Client: Here are a minibinder and its target, a DUF1795 domain-containing protein from the Terrabacteria group.

Target: MGIPPTWRAIDMDPQTMNAAFKTMVDQNPTFGQAYSLEQLQTLIQQGIKVIAFDFGTPGRGLLTNLNVLHQALPSEMTADVFAQLASSQVEVQLKTNAPKVESARIGDLDGRRIRYEFPIQTANGQLNASFFQYVALKGKDAFVITFTTRTEDAETYRSTFDQIAANFSLQP

Starting binder: SEEEKKERELRKVYNRPIIVALLMLVPKPSKELLKAIKEFDKITPNDTFEKLDRVMKEFLKEFKEDMAN

How does the binder sit?

Consultant: Its first helix lays P17, V20, A21, M24 and L25 against a largely hydrophobic surface of target strands and helices. The following loop meets target Q39, and the other two helices touch the edges. All structures here are computed, and every change in binding reflects a model's assessment of the interface, not a measurement. Each round mutates the template, the best binder so far.

Client: The first round is P17V. Binder P17 touches target L69 and V144, and its backbone hydrogen-bonds to Q133.

Consultant: Predicted binding is unchanged. Valine keeps only the V144 contact, so proline seems dispensable, but the template stays.

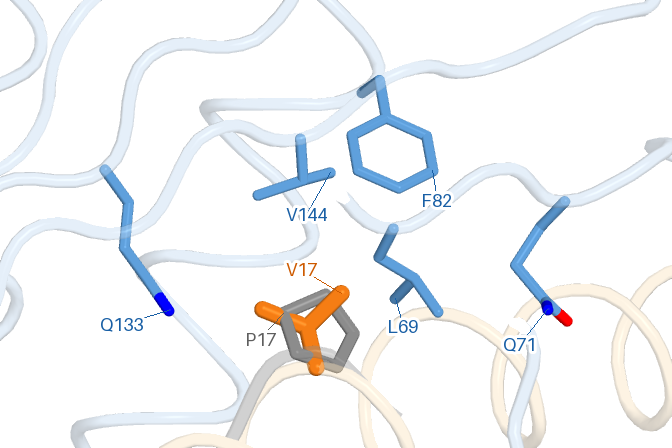
P17V near target L69, Q133 and V144, with the old side chain gray, the new one orange and target residues blue. Dashes in these pictures mark polar contacts in a single prediction; only those that persist from model to model count as bonds in the text.

Client: What about V13F? That valine rests against target Q71, L73 and F82.

Consultant: It scores level with the template. The ring trades F82 for P74, apparently an even exchange.

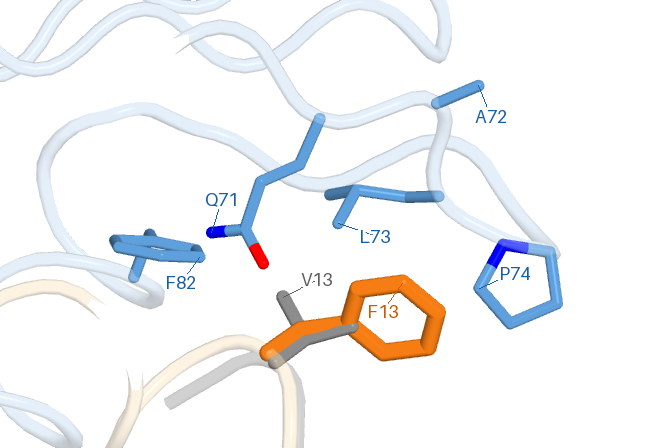
V13F beside target Q71, L73, P74 and F82.

Client: And P29D, in the binder's loop, where proline touches target Q39?

Consultant: The modelled interface deteriorates sharply, and the binder can no longer be placed reliably. Proline may hold the loop in shape, though no contacts are available to confirm that.

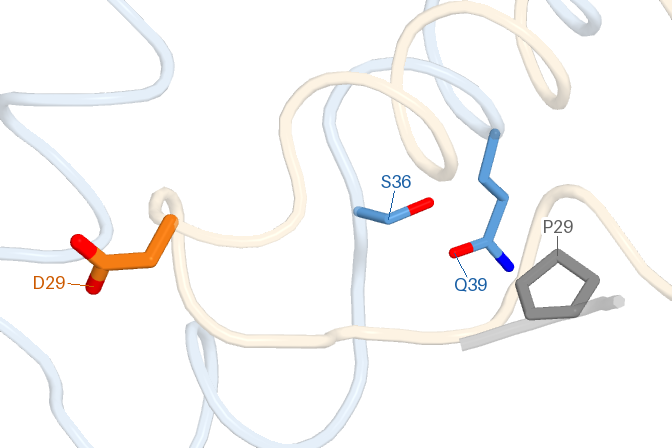
P29D laid onto the earlier design's pose, near target S36 and Q39.

Client: Next is R16N. The arginine lies along target L69 and hydrogen-bonds to Q46 and Q71.

Consultant: That scores far below the template. Asparagine makes no lasting target contact, probably because it is too short to bridge those glutamines.

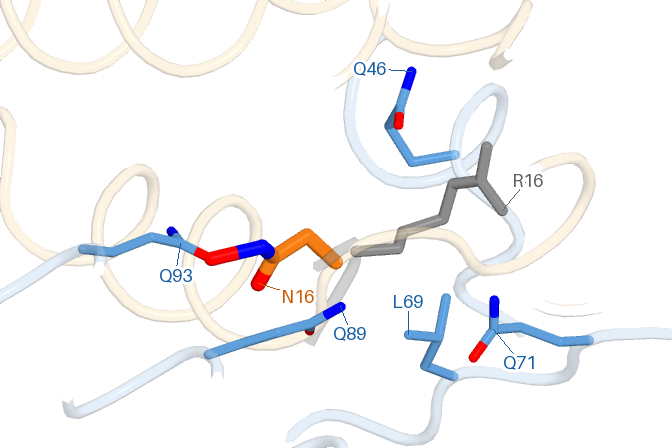
R16N with target Q46, L69 and Q71.

Client: How does L25Y fare? The leucine sits among target L62, I120, A129 and F131.

Consultant: The calculation shows no preference. Tyrosine adds hydrogen bonds to target N65 and T148 but leaves A129. The cost of burying a hydroxyl may cancel the gain.

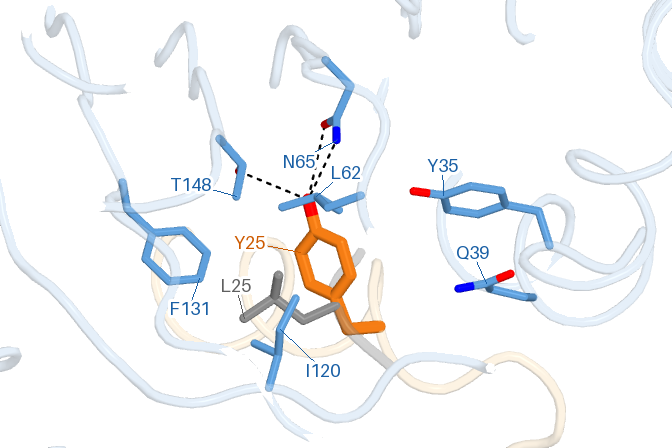
L25Y among target L62, N65, I120, F131 and T148.

Client: What of K6R, early in the first helix, against target P74?

Consultant: It makes no predicted difference. Arginine, also long and positive, keeps that contact.

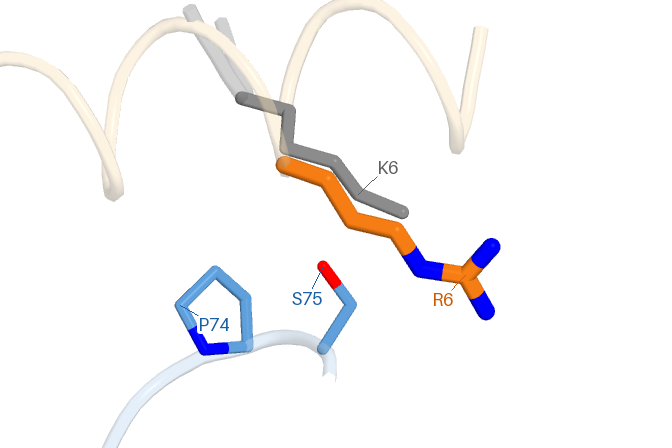
K6R near target P74 and S75.

Client: And I37V, where the second helix meets target T42 and Q46?

Consultant: The modelled interface holds steady. Valine reaches both residues, so the extra carbon appears unnecessary.

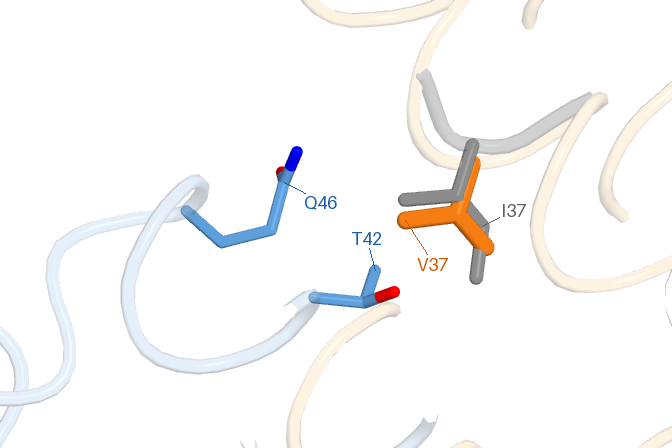
I37V facing target T42 and Q46.

Client: In the third helix, M56 touches target Q93. What does M56L do?

Consultant: It scores about the same. Leucine, similarly hydrophobic, preserves the contact.

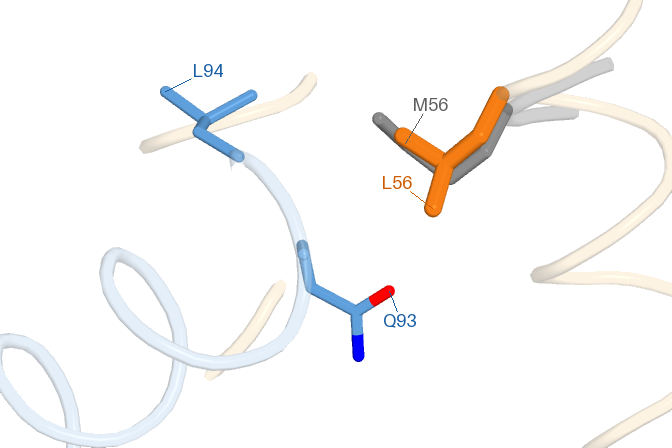
M56L beside target Q93 and L94.

Client: Then A21F, replacing an alanine against target F131?

Consultant: It is strongly disfavored by the calculation. The ring reaches target L94, Y116 and F118 too, but binder N15 and P17 lose their hydrogen bonds to target Q89 and Q133. Milder variants also lose such bonds, so I suspect crowding in a tight space matters more.

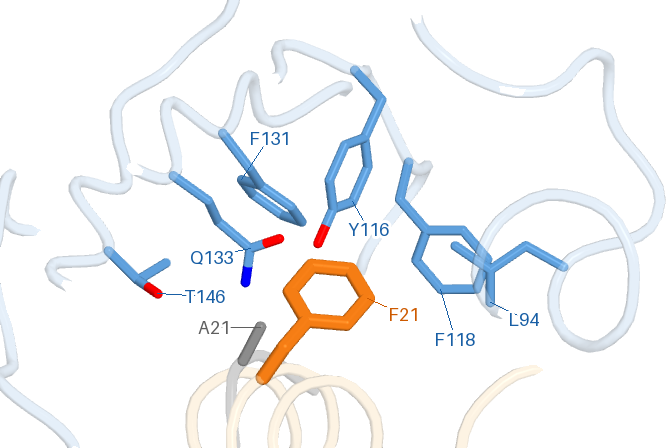
A21F among target L94, Y116, F118 and F131.

Client: What about I18F? The isoleucine meets Q89, V90 and Q93 on a target helix.

Consultant: Predicted binding stays where it was. Phenylalanine keeps Q93 and exchanges the others for L94, suggesting room for a ring here.

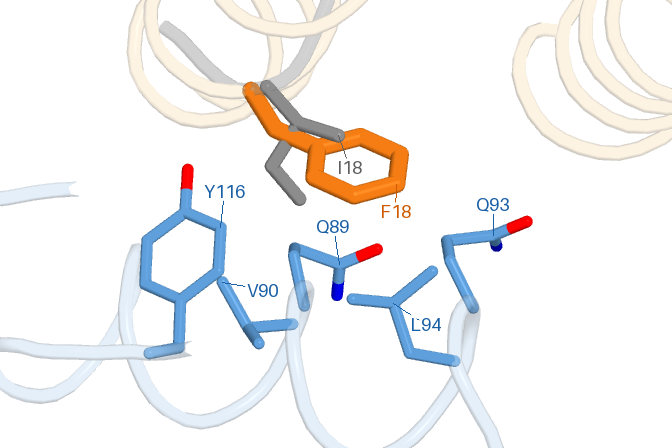
I18F along target Q89, V90, Q93 and L94.

Client: Now R16F, at the arginine linking target Q46 and Q71 across L69?

Consultant: It is expected to hurt. Phenylalanine touches the same residues but cannot make the side-chain hydrogen bonds. Since asparagine fares worse still, both reach and polar bonding seem to count.

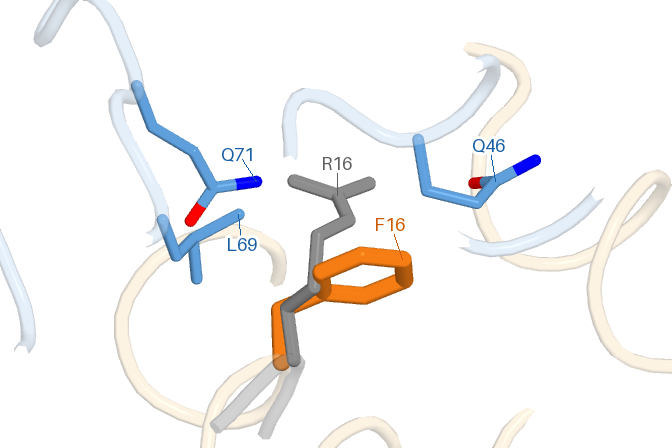
R16F with target Q46, L69 and Q71.

Client: And P17L, at the proline contacting target L69, Q133 and V144?

Consultant: The result is roughly a tie, so it isn't adopted. Leucine keeps L69 and V144 and adds F82, perhaps offsetting the lost backbone bond to Q133.

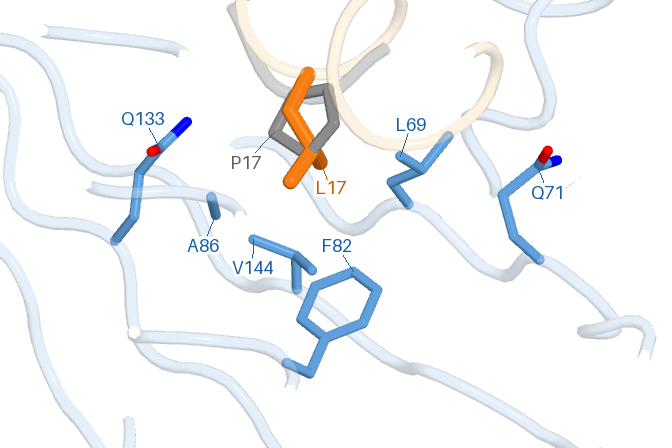
P17L among target L69, F82, Q133 and V144.

Client: What happens with K38Q? This second-helix lysine only grazes target E38, T42 and Q45.

Consultant: The prediction hardly moves. Glutamine just brushes T42 and Q45, so the position probably contributes little.

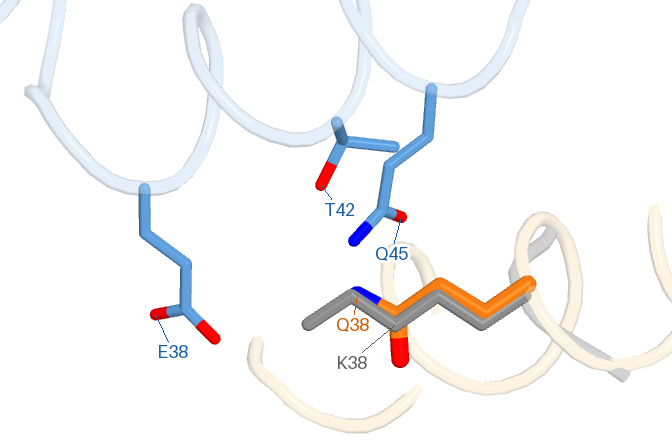
K38Q near target E38, T42 and Q45.

Client: And E9R? That first-helix glutamate has no consistent target contact.

Consultant: The modelled interface improves, and this becomes the template. Arginine reaches target P74, while binder M24 and P27 gain backbone hydrogen bonds to target Q39 and S36, though some other contacts disappear. Its long side chain may help seat the helix.

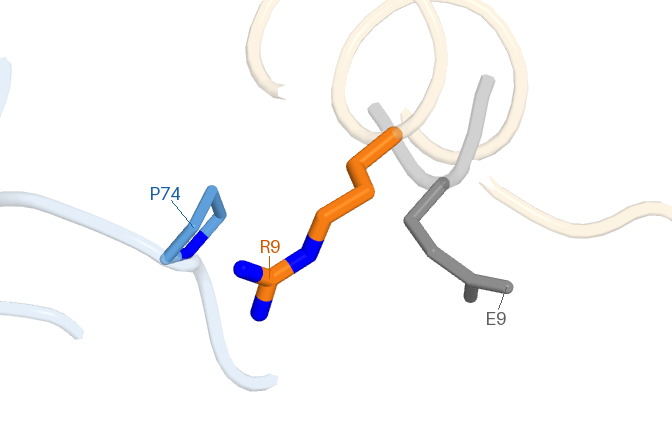
E9R beside target P74.

Client: How about K6I? In this template, the lysine only skims target P74 and S75.

Consultant: Predicted binding is reduced. Isoleucine does contact P74, so local contacts don't explain the drop. This peripheral site may prefer a long, charged residue, consistent with K6R being tolerated.

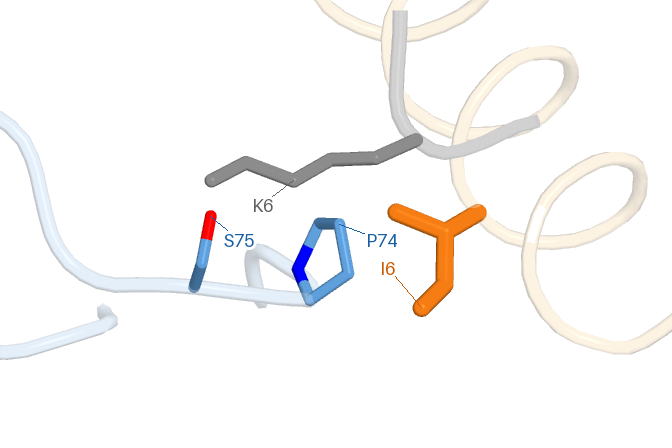
K6I near target P74 and S75.

Client: What does P17L do alongside R9? The proline still contacts target L69, Q133 and V144.

Consultant: Here it scores above the template and is carried forward. Leucine again adds F82 and gives up the Q133 bond, while binder R16 regains its packing against target Q46. Fuller hydrophobic packing plausibly helps, but the contacts don't clearly explain why the gain appears only with R9.

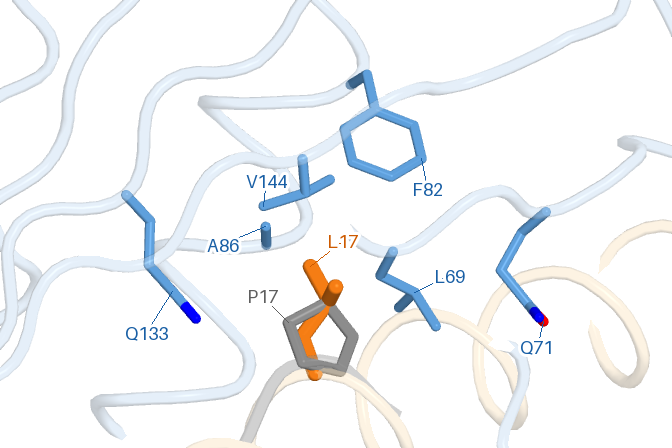
P17L in the R9 background, among target L69, F82, Q133 and V144.

Client: And R9Y, replacing the arginine against target P74?

Consultant: Predicted binding is essentially the same, so R9 stays. Tyrosine keeps P74 and hydrogen-bonds to target Q71 and the backbone of A72. That suggests reach, or removing the glutamate, matters more than positive charge.

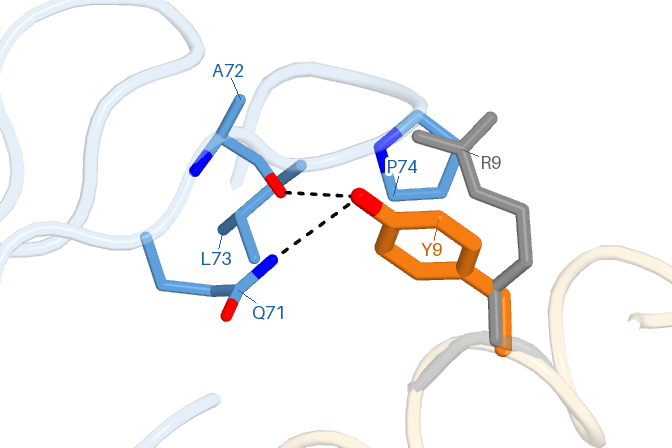
R9Y beside target Q71, A72 and P74.

Client: Which design is best overall?

Consultant: E9R+P17L, which scores far above the start and has a confidently predicted interface.

Final binder: SEEEKKERRLRKVYNRLIIVALLMLVPKPSKELLKAIKEFDKITPNDTFEKLDRVMKEFLKEFKEDMAN

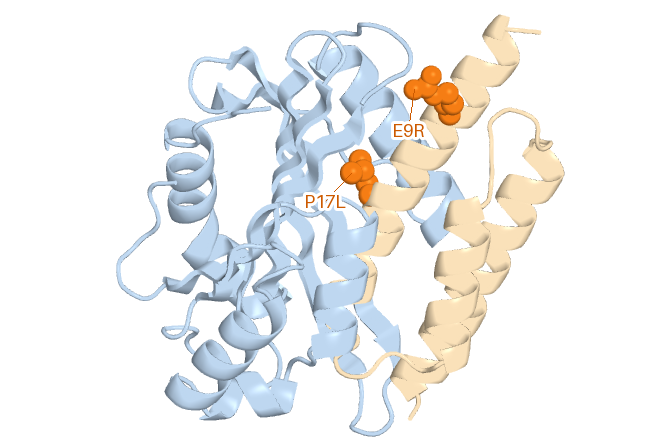
The final complex, with the target pale blue, the binder pale orange and the changed side chains as orange spheres.

Client: So what does this target want from a binder?

Consultant: The predictions favor a helix with a hydrophobic face and well-placed polar partners. Keep binder position 21 small against target F131, and keep arginine at 16 to bridge target Q46 and Q71. Use leucine at 17, against target L69, F82 and V144, together with a long side chain at 9, arginine or tyrosine, reaching target P74. Retain proline at 29, beside the backbone bonds to target Q39.

Binder Y14, V20, L22 and M24 supply further packing, though they are untested. Positions 13, 18 and 25 accept aromatic rings without predicted gain, and 37, 38 and 56 tolerate modest swaps. The calculation disfavors a bulky ring at 21, a short or nonpolar residue at 16, aspartate at 29 and isoleucine at 6. Extra contacts alone don't ensure better predicted binding, and a mutation that is neutral in one template can be favored in another.